A nanobody meets a bacterial acyl carrier protein

A tryptophan sits in a loop of this bacterial acyl carrier protein, amid the short helices and turns that formed the site for a nanobody. All structures and binding changes here came from computation rather than lab measurement.

The target: MQDFPIEELYRIMSEVFMQYDFAFRPDMGAKDVPGWDSLNHSVLMMDIGNATGVDLSPEETAKLPSIGALHALILERMAQLG

The starting nanobody: QVQLQESGGGLVQAGGSLRLSCAASGSISSAVRLGWYRQAPGKQRELVAAIITGGILDYANSVKGRFTISRDNAANTVYLQMNSLKPEDTAVYYCNVLIAESLFDSYDYWGQGTQVTVSS

Here is the predicted structure of the unmutated complex.
């Protein structure tokens, strides 16, 4: 079973947003992270999908309130794959 | 729209305690972050303590072990218990609530502040 700690989400986010020394926090949204626009949000969902095997809609996930909520959804969807 | 009103500030001797309260005009149960910040004269506003979604507590290193943040969702109130106060804790303390409608749409709400003065 694949483990996906929030630090792995932060790693993917750093690559997508080109923020390599950025301190991500679970309460953050897109306005807190340089480079997090709608285009890169779609890229992020694709890269998470490639890493975890879960399907993530850019439109659906954009409605989430925070990075922490996104991570919780990823874990929930990964559990459904098992 | 959420309005925040702080209370509980004042003058206290070093080693003493104060309890700050922040009453919100609307529900804070869905807030992404509930926090207390402070600003001393000539300094930038800094985080003191926060409750983050998922029950995560975040404290500035200078206050760990002395300050405790808590919330009462039924009363729409956030508290900061400040023990073992030091003169360096002297500042205006601000309540903050972060409400997020989505990843791309969030709002910080701030109170007007309450003065805390710690004499030696």
């Amino acid at each position: 079973m694949q483990d996906f700690p929030i630090e792995e989400l932060y790693r993917i986010m750093s690559e997508v947003f080109m923020q390599y020394d950025f301190a991500f926090r679970p309460d953050m949204g897109a306005k807190d992270v340089p480079g997090w626009d709608s285009l890169n949000h779609s890229v992020l969902m694709m890269d998470i999908g490639n890493a975890t095997g879960v399907d993530l809609s850019p439109e659906e996930t954009a409605k989430l309130p925070s990075i922490g909520a996104l991570h919780a959804l990823i874990l929930e969807r990964m559990a459904q794959l098992g | 729209q959420v309005q925040l009103q702080e209370s509980g500030g004042g003058l206290v001797q070093a080693g003493g305690s104060l309890r700050l309260s922040c009453a919100a005009s609307g529900s804070i149960s869905s807030a992404v972050r509930l926090g207390w910040y402070r600003q001393a004269p000539g300094k930038q506003r800094e985080l003191v303590a926060a409750i983050i979604t998922g029950g995560i507590l975040d404290y500035a290193n200078s206050v760990k072990g002395r300050f405790t943040i808590s919330r009462d969702n039924a009363a729409n109130t956030v508290y900061l218990q400040m023990n073992s106060l030091k003169p360096e804790d002297t500042a205006v303390y601000y309540c903050n609530v972060l409400i997020a409608e989505s990843l791309f749409d969030s709002y910080d709400y701030w109170g007007q502040g309450t003065q805390v003065t710690v004499s030696s």

Numbering runs sequentially along each chain, not by an antibody scheme. At the outset, the binder's CDR3 laid Leu103 and Phe104 against that tryptophan, the target's Trp36. Binder Arg33 and Asp58 formed salt bridges with target Asp27 and Arg25, respectively. Each mutant was built on the current lead, the best design so far, and every swap was in the binder.

1. The first mutant had asparagine in place of Val32, glutamate in place of Ser102 and isoleucine in place of Leu103. Relative to the current lead, it was predicted to associate more weakly. The old residues had touched the target's Asp27, Lys63 and Trp36, respectively. The mutant had no reliable pose, leaving the cause unclear.

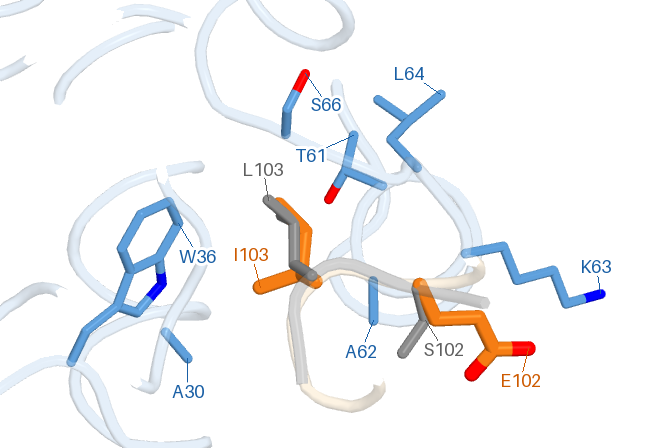
Isoleucine at 103 and glutamate at 102 near target Trp36 and Lys63, with old side chains gray, new ones orange and target residues blue. Here and below, any dashes link polar atoms that lie close in one sampled model; the discussion ignores those that don't recur across predictions.

2. What lysine in place of Leu103 and methionine in place of Phe104 did to predicted binding was weaken it greatly. Both original residues had packed against the target's Trp36 and Ala62. No dependable pose emerged, but adding a charge and removing a ring plausibly suited this largely nonpolar patch poorly.

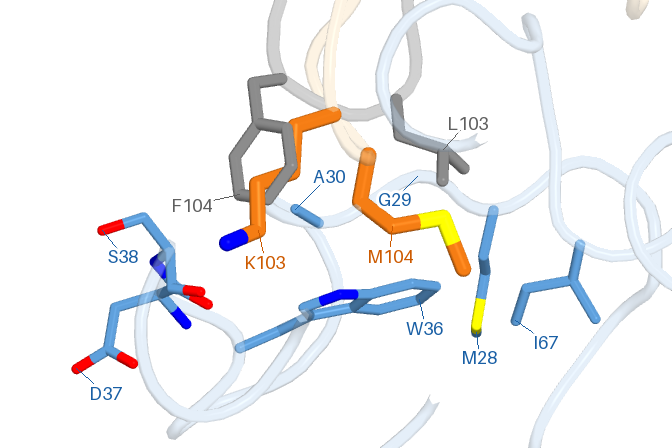
Lysine at 103 and methionine at 104, laid onto the earlier pose near target Ala30 and Trp36.

3. With leucine in place of Ile56, glutamine in place of Ser102 and alanine in place of Phe104, the modelled hold was far looser. The binder could not be placed with confidence. Alanine's methyl group probably could not fill the space the ring had occupied between the target's Trp36, His41 and Ala62.

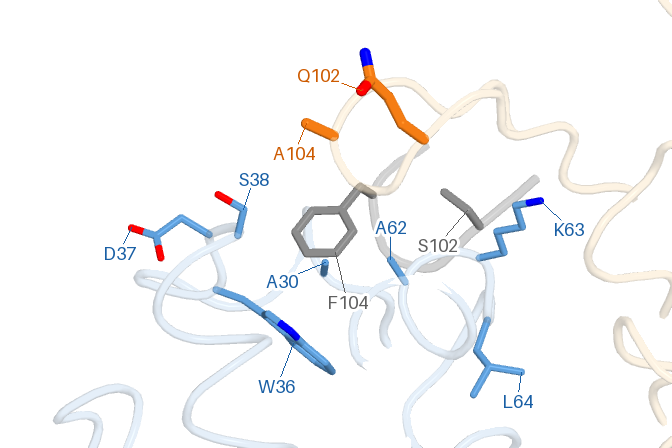
Alanine at 104 and glutamine at 102 near target Trp36 and Lys63.

4. Glycine in place of Val32, tyrosine in place of Ser102 and histidine in place of Ser106 drew an unfavorable prediction. The old residues had met the target's Asp27, Lys63 and Lys31, respectively. Rings may have crowded the serines' positions, though the pose was too uncertain to tell.

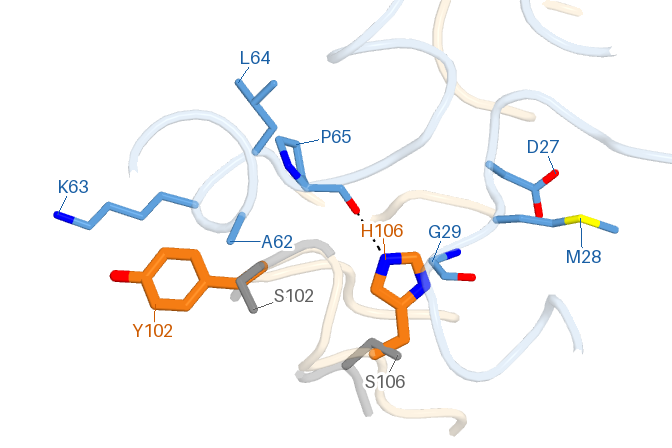
Histidine at 106 and tyrosine at 102 near target Asp27 and Lys63.

5. Phenylalanine in place of Gly54 and tryptophan in place of Phe104 strengthened the predicted association, and this mutant became the current lead. Where glycine had made no steady contact, CDR2's Phe54 covered the target's helical Gly68, Ala69 and Ala72, whose small size leaves room for a ring. Trp104 kept its predecessor's contacts and added target Lys31. Binder Val32 also reached target Pro65 and Ser66, and binder Ile52 reached Pro26, while Ser106 lost its hydrogen bond to the target. Either ring, or both, could explain the gain.

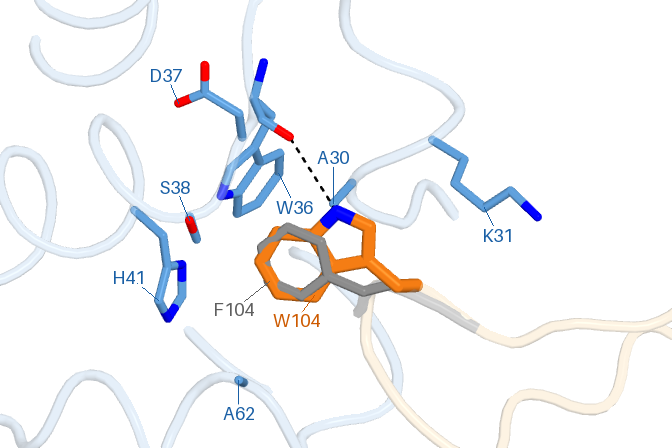
Tryptophan in place of Phe104 among target Ala30, Lys31, Trp36 and His41.

6. Next came glycine in place of Arg33, valine in place of Ile56, aspartate in place of Ser102 and isoleucine in place of Leu103. Their computed effect was to weaken binding sharply. No trustworthy pose was found, but glycine cannot form arginine's salt bridge to the target's Asp27, making it a likely contributor.

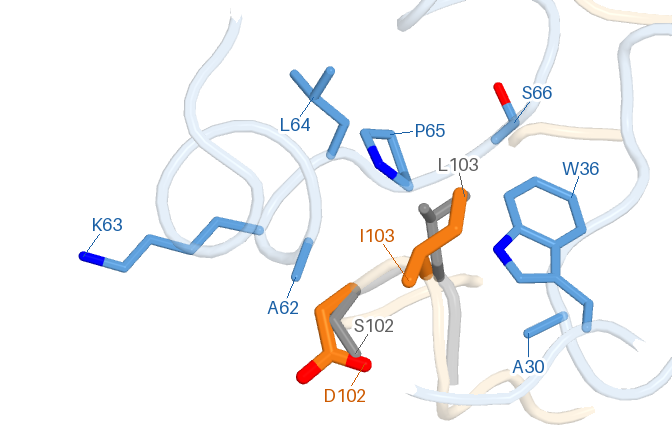
Isoleucine at 103 and aspartate at 102 near target Trp36 and Lys63.

7. With lysine in place of Arg33, tyrosine in place of Leu98 and glycine in place of Ser102, the binder was predicted to hold on much more loosely. Lysine still touched the target's Asp27 but lost the salt bridge and sat near the like-charged Arg25, so positive charge alone seemed insufficient. Gly102 only grazed target Lys63, and a new hydrogen bond from Tyr98 to target Asp32 did not compensate.

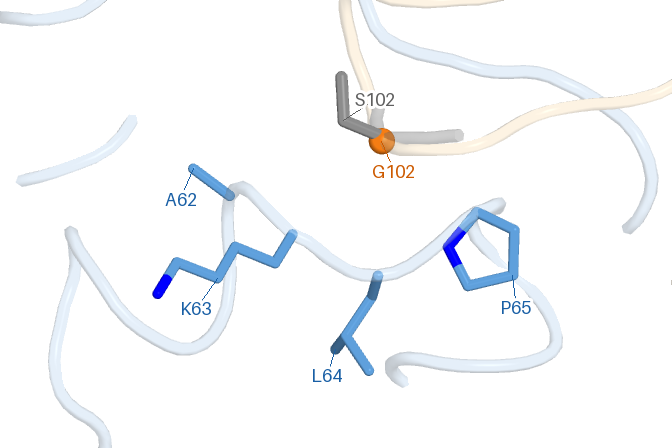
Glycine in place of Ser102 beside target Ala62 through Pro65.

8. For serine in place of Arg33, tyrosine in place of Phe54, histidine in place of Glu101 and valine in place of Ser102, the computed verdict was strongly unfavorable. Serine is probably too short to reach the target's Asp27. With the pose unresolved, tyrosine's fit against the target's Gly68 and Ala72 could not be judged.

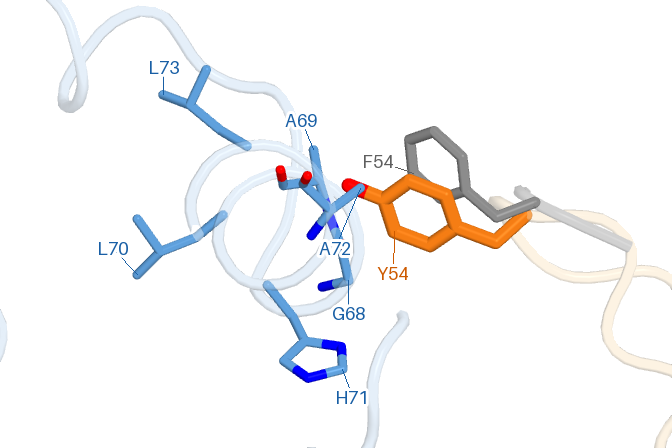
Tyrosine in place of Phe54, laid onto the earlier pose beside target Gly68, Ala69 and Ala72.

9. Relative to the current lead, asparagine in place of Ile52 and tyrosine in place of Ile56 weakened the modelled association. Ile52 had rested on the target's Pro26 and Asp27, which polar asparagine merely brushed. Tyr56 kept Pro26 and added target Ile6, apparently too little to offset the thinner packing at 52.

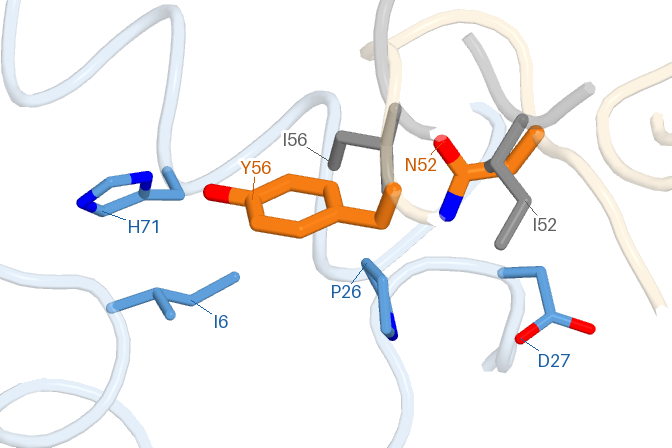
Asparagine at 52 and tyrosine at 56 with target Ile6, Pro26 and Asp27.

10. This mutant carried glutamate in place of Arg33, proline in place of Ile52, leucine in place of Ala100 and threonine in place of Ser102. Predicted binding fell steeply, and no convincing pose remained. Glutamate would be expected to repel the target's Asp27, and leucine may have been too bulky where alanine had met target Pro65.

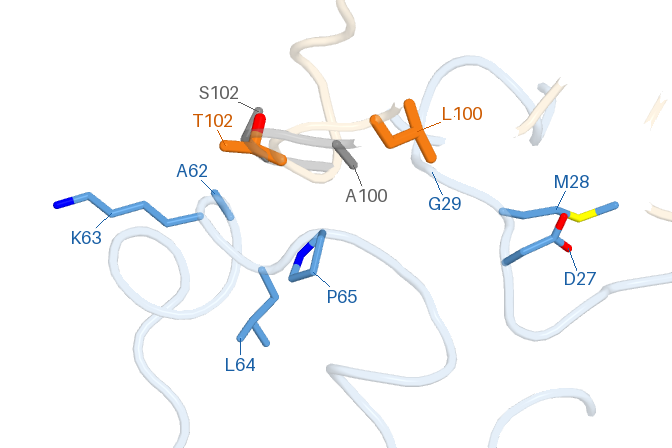
Threonine at 102 and leucine at 100 near target Lys63 and Pro65.

11. After threonine went in place of Val32, leucine in place of Ile52 and glutamine in place of Phe54, the computed grip was far looser. Leu52 kept isoleucine's contacts, but Thr32 lost the target's Pro65 and Ser66, and binder Ile56 left Pro26. Gln54 traded the ring's packing for a hydrogen bond to the backbone of target Gly68. Nonpolar coverage seemed to matter more than that bond.

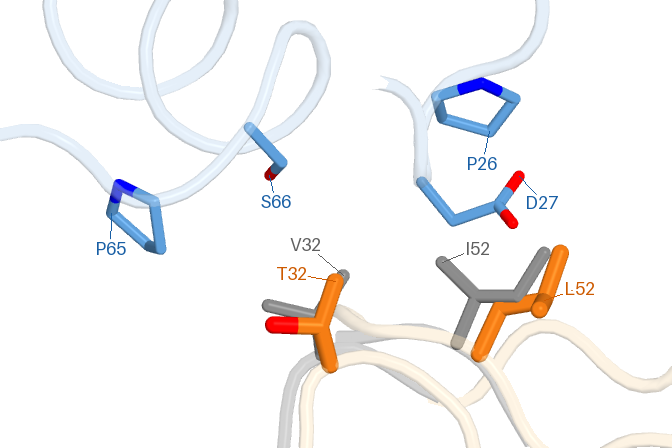
Threonine at 32 and leucine at 52 with target Pro26, Asp27, Pro65 and Ser66.

12. Leucine in place of Thr53, aspartate in place of Ser102, isoleucine in place of Leu103 and arginine in place of Asp105 earned a strongly favorable prediction, and all four were carried forward. Ile103 kept the backbone hydrogen bonds to target Ala30, Ala62 and Leu64 and added packing on Ala62. Asp102 lay against target Lys63, an opposite charge, though without a salt bridge. Binder Trp104 gained target Ser38, and binder Ser106 hydrogen bonded to Lys31. Leu53 only skimmed the target and Arg105 made no steady contact, so no single swap could be credited. Mutant 6 had shared the swaps at 102 and 103, suggesting that its trouble lay in its other changes.

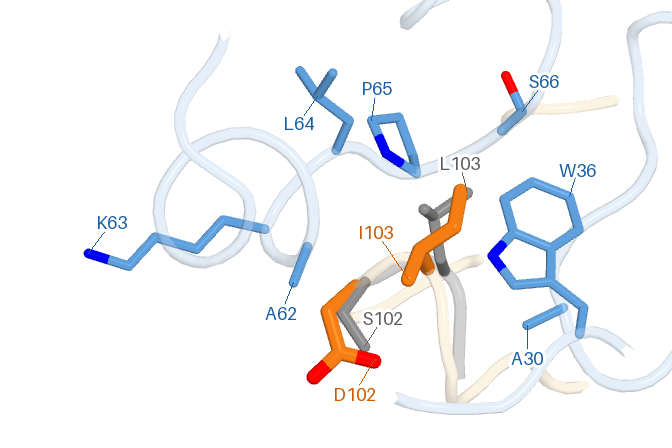
Isoleucine at 103 and aspartate at 102 with target Trp36, Ala62 and Lys63.

13. Threonine in place of Ile52, aspartate in place of Ala100 and leucine in place of Ile103 greatly weakened the predicted association. No firm pose was obtained. Leucine had served at 103 in earlier leads, so the likelier problem was setting polar groups against the target's Pro26 and Pro65.

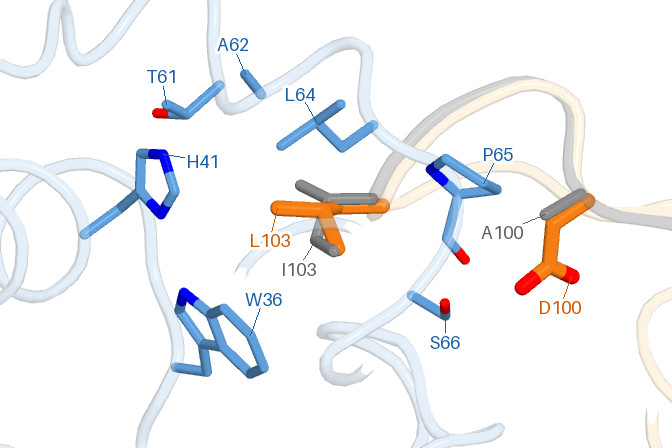
Leucine at 103 and aspartate at 100 near target Trp36 and Pro65.

14. What leucine in place of Phe54 and arginine in place of Ser106 did to modelled binding was weaken it. Arg106 gave up serine's bonds to target Lys31 but formed a salt bridge with target Asp32 and hydrogen bonds to the backbone of Asp27 and Pro65. Leu54 lost steady contact with the target's helix, which may have outweighed those gains.

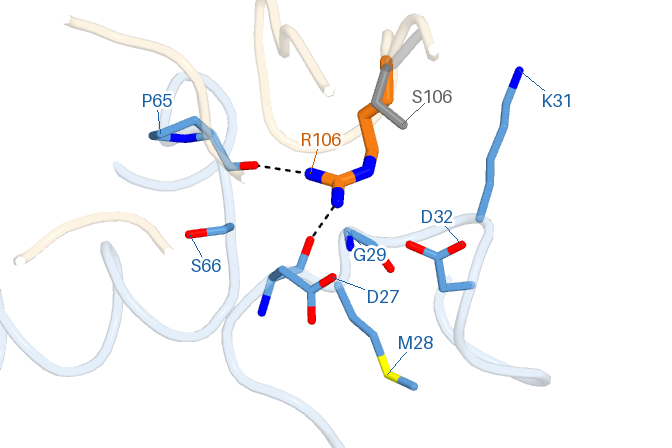
Arginine in place of Ser106 with target Asp27, Lys31, Asp32 and Pro65.

15. With glycine in place of Ser30, glutamate in place of Ile56 and glutamate in place of Asp58, the binder was expected to hold on more tightly, and it became the current lead. Asp58 had by then lost its salt bridge to the target's Arg25, and the longer glutamate restored it, a plausible source of the gain. Glu56 gave up packing on target Pro26, and binder position 30 made no steady contact before or after.

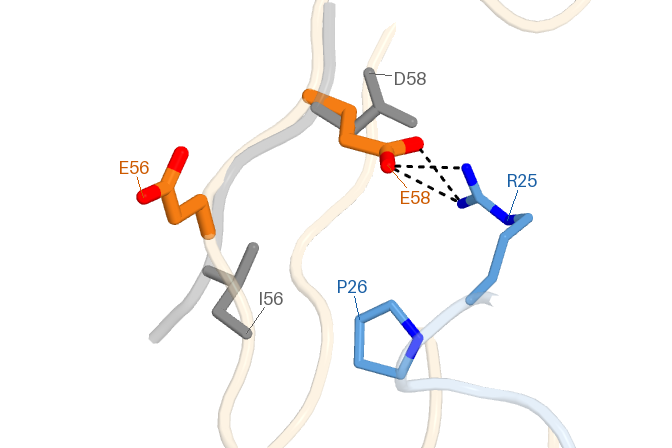
Glutamates at 58 and 56 near target Arg25 and Pro26.

16. Phenylalanine in place of Leu53, leucine in place of Phe54, aspartate in place of Glu101 and proline in place of Ile103 were computed to be highly unfavorable. The pose was uncertain. Proline lacks a backbone amide hydrogen, so it probably disrupted position 103's bonding to the target backbone, while the ring at 54 was also gone.

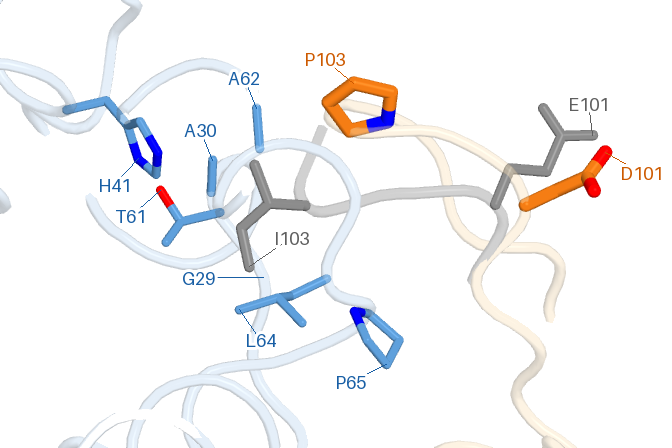
Proline at 103 and aspartate at 101, laid onto the earlier pose near target Ala30, Ala62 and Leu64.

17. Relative to the current lead, leucine in place of both Arg33 and Phe54 left the predicted association much weaker. Leu33 touched the target's Asp27 but could not pair with its charge, and Leu54 hardly reached target Gly68 and Ala72. Binder Glu58 also lost its bridge to target Arg25, so charge pairing and packing suffered together.

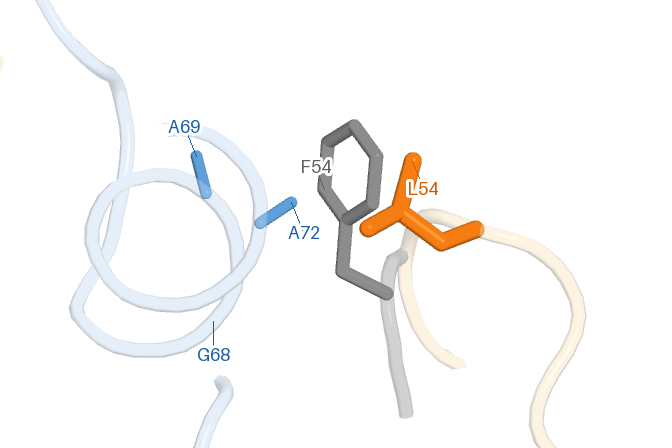
Leucine in place of Phe54 beside target Gly68, Ala69 and Ala72.

18. Leucine in place of Val32, threonine in place of Leu53, aspartate in place of Glu58 and leucine in place of Asp102 cut predicted binding sharply. No credible pose showed why. Leu32 may have crowded the target's Asp27, Pro65 and Ser66, and the shorter Asp58 may have fallen short of target Arg25.

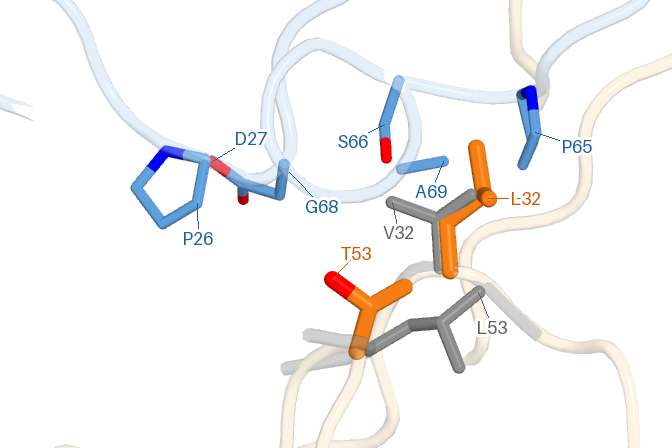
Leucine at 32 and threonine at 53, laid onto the earlier pose near target Asp27, Pro65 and Ser66.

The best design was mutant 15, which also carried the swaps from mutants 5 and 12. It was predicted to bind far better than the starting nanobody, with a confidently modelled interface.

Its sequence: QVQLQESGGGLVQAGGSLRLSCAASGSISGAVRLGWYRQAPGKQRELVAAIILFGELEYANSVKGRFTISRDNAANTVYLQMNSLKPEDTAVYYCNVLIAEDIWRSYDYWGQGTQVTVSS

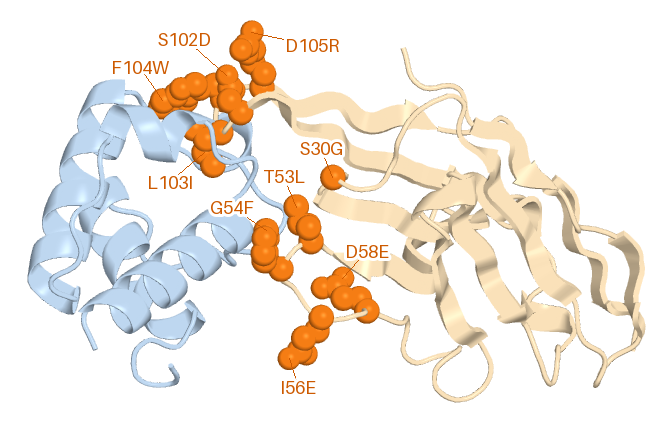
The final complex, with the target pale blue, the binder pale orange and side chains that differ from the start as orange spheres.

Because the swaps came in groups, the preferences at individual positions remain inferences. In CDR3, the predictions favored a branched nonpolar residue at 103, its backbone bonded to target Ala30, Ala62 and Leu64, and a large aromatic at 104 against target Trp36 and His41. Around them, the best design had alanine at 100 on target Pro65, aspartate at 102 beside Lys63 and serine at 106 bonded to Lys31.

In CDR1 and CDR2, the predictions favored phenylalanine at 54 over target Gly68, Ala69 and Ala72, with valine at 32 and isoleucine at 52 covering the target's prolines. They also favored arginine at 33 for target Asp27 and glutamate at 58 for target Arg25. They argued against replacing Arg33, even with lysine, losing the rings at 54 or 104, putting polar residues at 32, 52 or 100, and placing lysine or proline at 103.